Designing a minibinder against the STY4528 family replication protein

The target was the STY4528 family pathogenicity island replication protein from Enterobacteriaceae: MKSDDRLLFLGNPQQSVPKRLLLARNLSPRDKFAWQLLRLHARDDGSGVFPSYNDLQGWLSDQPEGEKASRSTVSNALMMLRITRWLSLCQRLRDEQSGRITGNLYALHDAPLTHADACRMDSEYLALLTACSRHRNRRIRNIAIGLLLTLHCGSTG

The starting design was a 64-residue helical minibinder: MTKEEKLLDRAKFYVYDLFKDEGASIAFSTAAHREVVRKIKAGEITSEEEVDAELDRLFREYQQ

Computed backbone of the complex, before any changes:
């Protein structure tokens, strides 16, 4: 992720950490801390910048005063937040002068979105969920499979 | 959902629609959302119609 990525938080501004996040059984403690790091950077004046991978690697490390977490550790935490619908990739930002994509806009949520709302905010959500159902990381794969099964049951109901 | 929770949910998605469909900036979206949330919590906005109307008013001023 580039330092140009932006954050939008349209949740409860008076609450720093939702109880539902802390008690979620489908997220690891690292996933929950990643959410909190994003919330910290989602500024109330709309100037919030998505933290760099380098910064997140430092903050998500299990090694006090030691080595940073791997890039895949960071990627896996962010992936968990996306598939569980706590985080959405809303938009590709473009520089009007060059036409190049200069970064991404992410929306951070204070409760997991419904599947329908997640798809509304992130046109790539179903593709992401489907790809994660084949992910090499067992935790991501198992959670993604469970989420897909819930979707199929809801669809037939 | 409580009445307040429904109004907060309405505000969230109305602001998001202004951003996505009507060209609202990130800064406007954040500020407008915060102002409407403040009014909901203060009891100054008590219906979904009032949420929409206030956001429409704020957005119209922004466009000028």
């Amino acid at each position: 992720m580039k330092s140009d990525d932006r954050l939008l938080f349209l949740g409860n501004p008076q609450q720093s950490v939702p109880k539902r996040l802390l008690l979620a059984r489908n997220l690891s403690p690292r996933d929950k801390f990643a959410w909190q790091l994003l919330r910290l950077h989602a500024r109330d004046d709309g100037s919030g910048v998505f933290p760099s991978y380098n910064d997140l690697q430092g903050w998500l490390s299990d090694q006090p005063e030691g080595e940073k977490a791997s890039r895949s550790t960071v990627s896996n935490a962010l992936m968990m937040l996306r598939i569980t619908r706590w985080l959405s990739l809303c938009q590709r930002l473009r520089d009007e002068q060059s036409g190049r994509i200069t970064g991404n806009l992410y929306a951070l949520h204070d409760a997991p979105l419904t599947h329908a709302d997640a798809c509304r905010m992130d046109s790539e959500y179903l593709a992401l969920l489907t790809a994660c159902s084949r992910h090499r990381n067992r935790r991501i794969r198992n959670i993604a499979i469970g989420l897909l099964l819930t979707l199929h049951c809801g669809s037939t109901g | 959902m409580t009445k307040e929770e429904k109004l907060l949910d309405r505000a969230k998605f109305y602001v998001y629609d202004l951003f996505k469909d009507e060209g609202a900036s990130i800064a406007f979206s954040t500020a407008a959302h915060r102002e409407v949330v403040r009014k909901i919590k203060a009891g100054e906005i008590t219906s979904e119609e009032e949420v929409d109307a206030e956001l429409d008013r704020l957005f119209r001023e922004y466009q000028q």

All structures and binding effects described here were computed, not measured.

The site combined strands, loops and a helix of the target. The strands supplied L8, C90, Q91 and L105, the loops supplied the stretches F9 to Q14 and R43 to G46, and the helix supplied D117, R120 and M121.

On the binder's first helix, K12 and V15 rested against target L10, with K12 also hydrogen bonding to target H109. Binder F13 lay on the target helix, Y16 and F19 reached the strands, and D17 formed a salt bridge with target R120. On the binder's second helix, I26 touched target R6, G46 and L105, while T30, H33, R34, V37 and K41 met the loops. Each mutant was made from the best design so far, called the current lead, and every change refers to a binder residue.

1. Following L8F and F13M, both in the first helix, predicted binding to the target was reduced. Binder L8 had made no lasting target contact, whereas F13 had lain against target D117, R120 and M121. The mutant could not be placed reliably on the target, so there were no new contacts to interpret. Trading a flat ring for a flexible chain may have weakened the packing, but this pair alone could not show which change was responsible. The starting design remained the current lead.

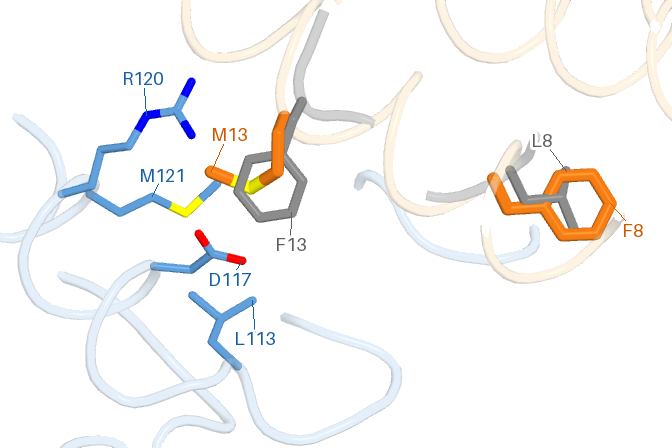
The F13M and L8F changes with target L113, D117, R120 and M121, showing old side chains in gray, new ones in orange and target residues in blue. The close-ups each come from a single predicted structure, whose polar contacts are dashed; some don't hold up in repeat predictions, and the text doesn't count them.

2. With F13W and Y16W in the first helix, modelled binding improved greatly. Binder W13 kept the contacts of F13 with target D117, R120 and M121. Binder W16 gave up the tyrosine's hydrogen bond to the backbone of target M121, but still touched target C90 and M121 and now reached target L8. Elsewhere, binder K20 gained a hydrogen bond to target Q91, and binder H33 met target G11. The larger indole rings probably buried more surface, although neither could be credited separately. Both changes were carried forward.

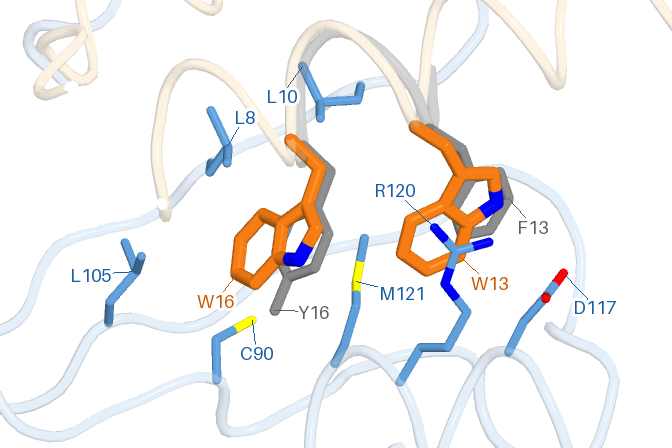
The F13W and Y16W changes with target L8, L10, C90, L105, D117, R120 and M121.

3. W13N in the binder was expected to lower affinity for the target sharply. Where tryptophan had covered target D117, R120 and M121, asparagine held no steady contact. Other contacts shifted too, and binder K20 lost its hydrogen bond to target Q91. A short polar side chain apparently could not replace a broad ring, even beside charged residues. Arginine has a hydrocarbon stem, so a patch containing it can still offer nonpolar surface. The change was discarded.

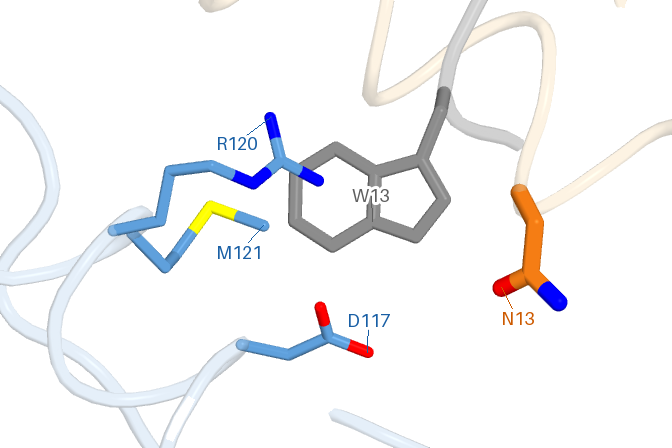
The W13N change with target D117, R120 and M121.

4. Next came L8F alone, and predicted affinity improved. Neither leucine nor phenylalanine at this first-helix position made steady contact with the target. Binder R34 gained a hydrogen bond to the backbone of target F9, while binder H33 lost its contact with target G11. An indirect effect on the binder's own packing was possible, but the contacts did not establish a cause. F8 joined the current lead. The result also cast suspicion on F13M in the first mutant, though the background there was different.

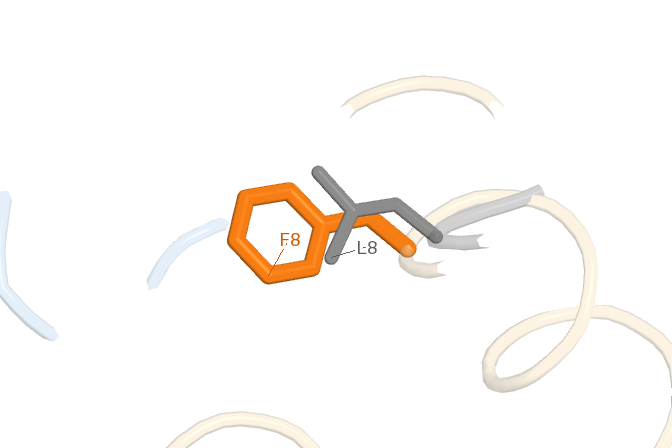
The L8F change, with no target residue near enough to be drawn.

5. Following K12R in the first helix and R34I in the second, computed binding was greatly reduced. Binder K12 had rested on target L10. Binder R34, despite lying near the like charge of target R39, had bonded to the backbone of target F9, touched target P13 and formed a salt bridge with target D44. No dependable binding arrangement emerged for the mutant. Isoleucine's side chain could supply neither polar interaction, a plausible cost, but the pair left the blame unassigned. Neither change was kept.

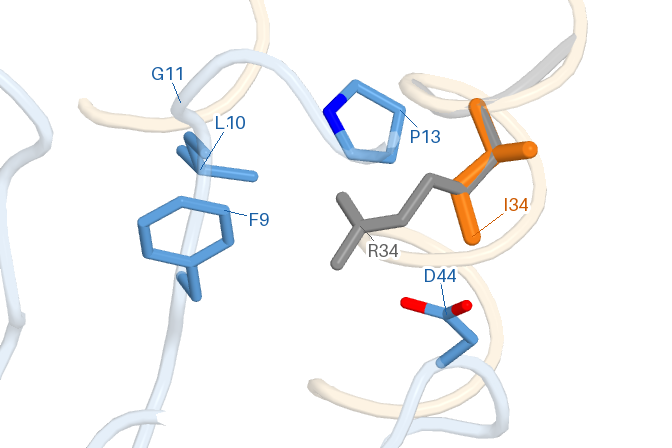
The R34I change, overlaid on the earlier design's pose, with target F9, L10, G11, P13 and D44.

6. With W13I and R34E, predicted binding suffered badly. The binder adopted a different pose, in which I13 had no stable partner in place of target D117, R120 and M121. Binder E34 paired with target R6, leaving behind the arginine's contacts with target F9, P13 and D44. A negative charge would presumably have been repelled by target D44 in the old pose, and losing the ring may have added to the damage. A new salt bridge was thus no guarantee of a better design, and the current lead stood.

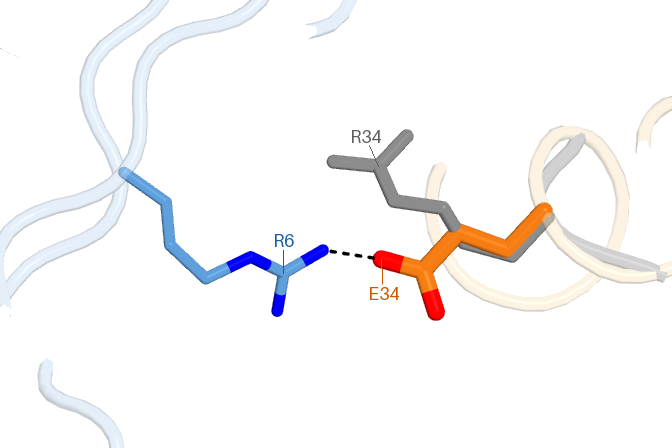
The R34E change with target R6, the old binder overlaid on the new pose.

7. K41R in the binder's second helix was expected to raise affinity for the target. In the current lead, the lysine had simply leaned against target Q14. Arginine kept that contact and added a hydrogen bond to the same residue. Its longer reach and several hydrogen bond donors probably suited this polar loop position. R41 was carried forward.

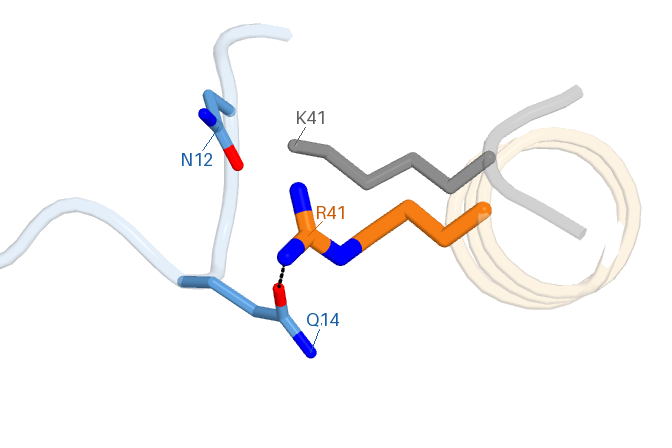
The K41R change with target N12 and Q14.

8. K12R was then tried alone, and predicted affinity worsened. The arginine kept the lysine's contact with target L10 and added a salt bridge to target D110. Binder H33 and R41 also gained contacts, with target G11 and N12 respectively, but binder R34 lost its hydrogen bond to the backbone of target F9. That loss may have outweighed the gains, since a salt bridge often barely repays the cost of stripping water from its charges. The contacts did not settle the matter. K12 was retained.

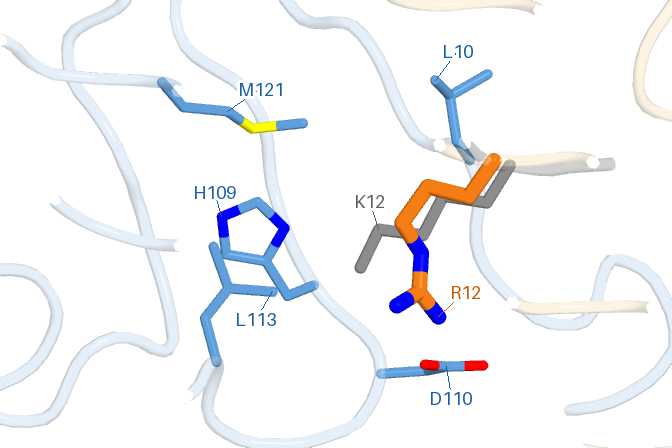
The K12R change with target L10, H109, D110, L113 and M121.

9. Following F19K in the first helix, modelled binding was sharply reduced. The phenylalanine had lain against target Q91 and L105 on the strands, and the lysine mutant had no trustworthy placement. The likely problem was twofold: the change removed a packing ring and brought a charge toward a leucine that could not compensate for it. F19 stayed.

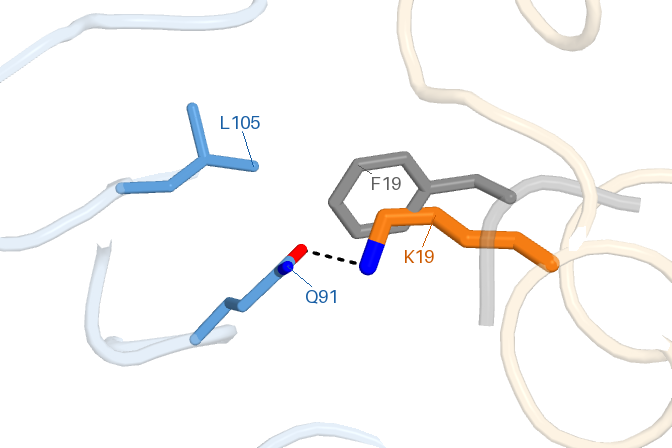
The F19K change with target Q91 and L105.

10. With W13H, computed binding suffered heavily. Histidine touched target D117 and hydrogen bonded to it, but no longer covered target R120 and M121. Binder W16 also shifted, leaving target L8 and C90 for target L113 and D117. Aromatic character alone therefore seemed insufficient at position 13. As with asparagine, a smaller and more polar side chain appeared unable to replace the tryptophan's broad surface. W13 was kept.

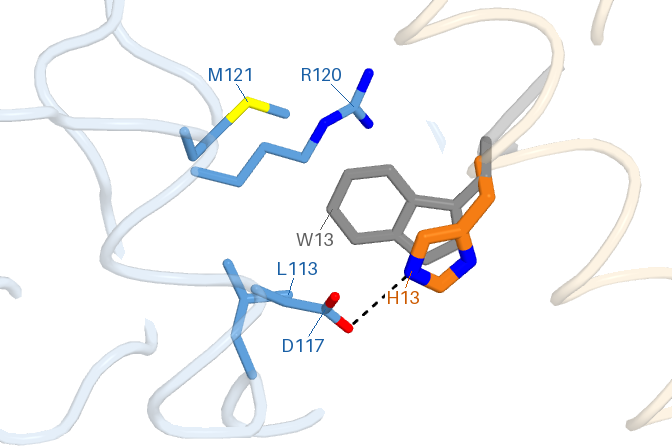
The W13H change with target L113, D117, R120 and M121.

11. R34K in the binder was expected to lower affinity for the target. Lysine preserved the packing against target P13 and D44 and the salt bridge to the latter, but lacked the hydrogen bond to the backbone of target F9. Binder H33 regained its contact with target G11. The comparison suggested that charge was only part of the job, because arginine's branched guanidinium group could serve the acid and the backbone at once. The current lead was unchanged.

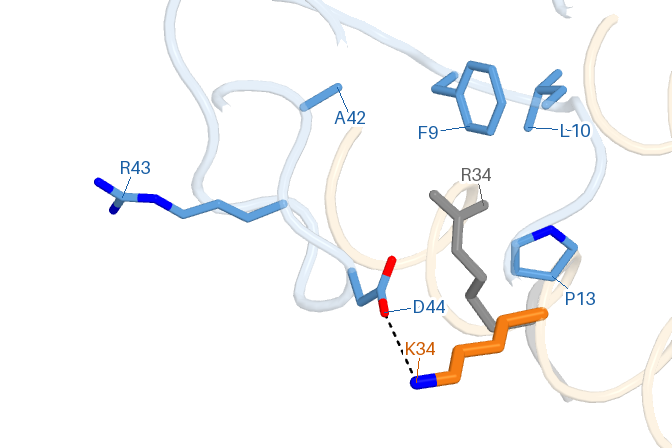
The R34K change with target F9, L10, P13, A42, R43 and D44.

12. The next mutant combined W16H in the first helix with I26L in the second, and predicted affinity worsened greatly. Binder H16 retained target M121 but lost target L8 and C90. Binder L26 still touched target R6 but exchanged target L105 for target L8. The salt bridge between binder D17 and target R120 disappeared, as did the contacts of binder V15 with target L10 and binder F19 with target Q91. The smaller ring and the altered branching could each have unsettled the packing. Both changes were dropped.

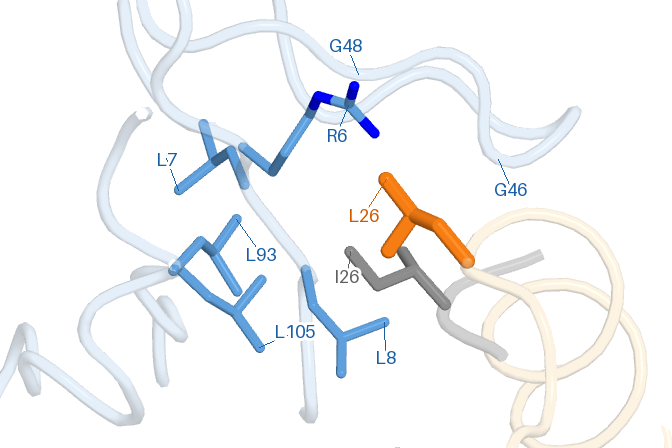
The I26L change with target R6, L7, L8, G46, G48, L93 and L105.

13. Following K12M and Y62D, predicted binding was greatly reduced. Binder K12 had touched target L10, while Y62, in the binder's third helix, had no regular target contact. The mutant's position on the target could not be resolved with confidence. Methionine removed a positive charge at the interface, and aspartate might have disturbed the binder's own fold, but these possibilities could not be separated. Neither change was adopted.

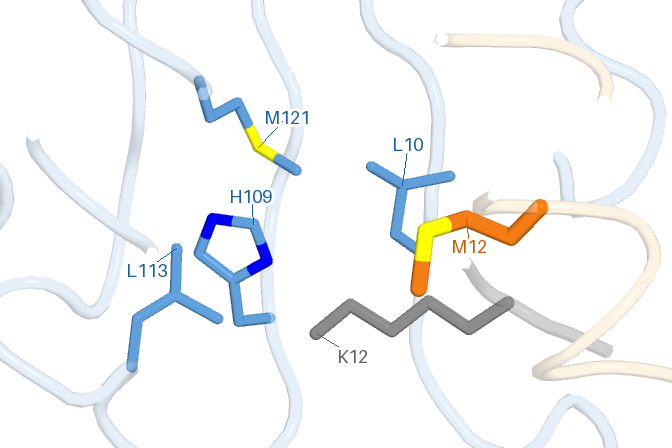
The K12M change with target L10, H109, L113 and M121.

14. With R34M, modelled binding suffered severely. The binder moved to another pose, where methionine lay against target L8, D45, G46 and L105 instead of target F9, P13 and D44. Methionine is long and flexible, but it could not reproduce the salt bridge or the backbone hydrogen bond. Together with the milder loss for lysine, this suggested that a positive charge here helped to hold the binder in register. R34 remained.

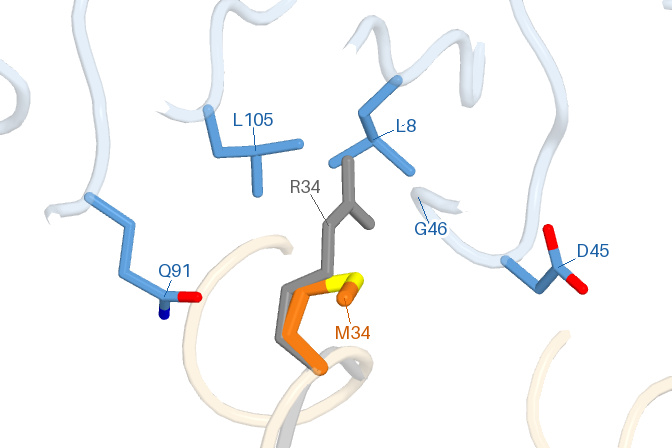
The R34M change with target L8, D45, G46, Q91 and L105, the old binder overlaid on the new pose.

15. W16V in the binder was expected to lower affinity by a wide margin. Valine reached only target M121, giving up target L8 and C90. Binder F19 picked up those two contacts, and binder K20 bonded to the backbone of target M121, yet neither adjustment made up the loss. The small branched side chain probably could not span the distance from the target's helix to its strands, and valine is also a relatively poor helix former. W16 was retained.

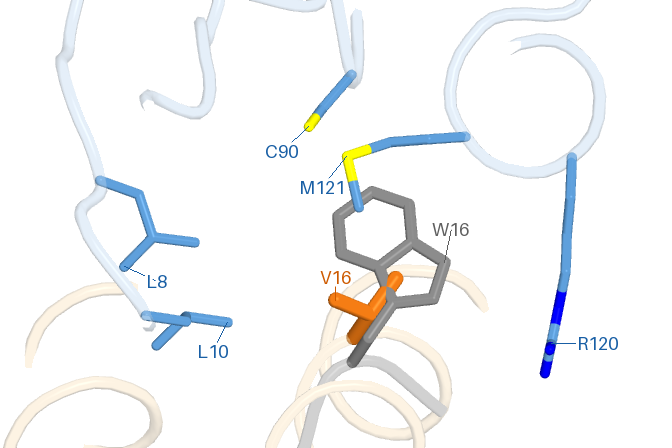
The W16V change with target L8, L10, C90, R120 and M121.

16. S29R was introduced in the second helix, and predicted affinity worsened steeply. The serine had only grazed target L8 and L10, and the arginine mutant yielded no reliable complex. A long charged side chain probably had neither room nor a suitable partner beside those leucines, so light contact had not necessarily meant spare space. S29 was kept.

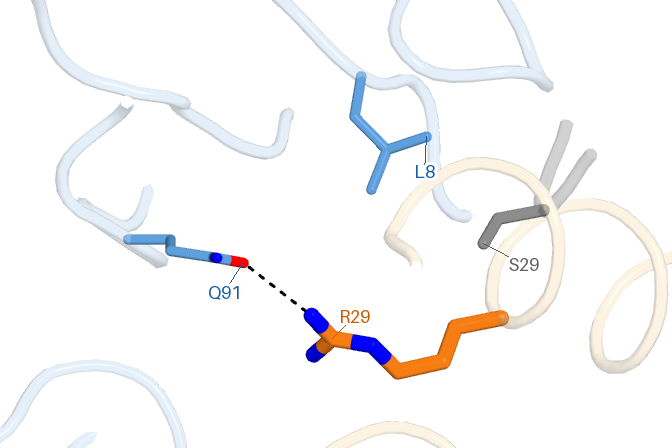
The S29R change with target L8 and Q91.

The best design overall was mutant 7, which carried L8F, F13W, Y16W and K41R. It was predicted to bind far better than the start, and its interface was modelled with confidence.

Its sequence was: MTKEEKLFDRAKWYVWDLFKDEGASIAFSTAAHREVVRKIRAGEITSEEEVDAELDRLFREYQQ

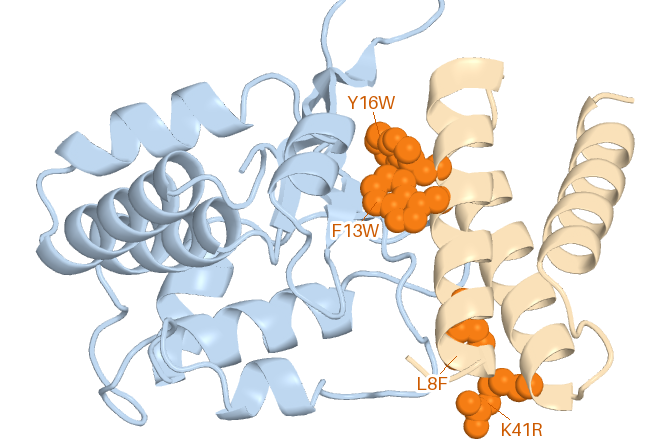
The whole final complex, with the target in pale blue, the binder in pale orange and the side chains that differ from the start as orange spheres.

For this target, the predictions favored large aromatic side chains along the binder's first helix. W13 covered target D117, R120 and M121, binder W16 spanned target L8, C90 and M121, and binder F19 met target Q91 and L105. Around them, binder K12 and V15 lay on target L10, while binder D17 and K20 paired with target R120 and Q91 respectively. Lysine was preferred to arginine at binder position 12, and phenylalanine helped at position 8 without steady target contact.

On the binder's second helix, the predictions favored arginine at position 34, engaging both target D44 and the backbone of target F9, and at position 41, bonding to target Q14. Binder I26, T30, H33 and V37 completed the interface, though none was tested alone. The predictions argued against smaller or more polar replacements for the tryptophans at 13 and 16, lysine at 19, a bulky charged residue at 29, and removal or reversal of the positive charge at 34.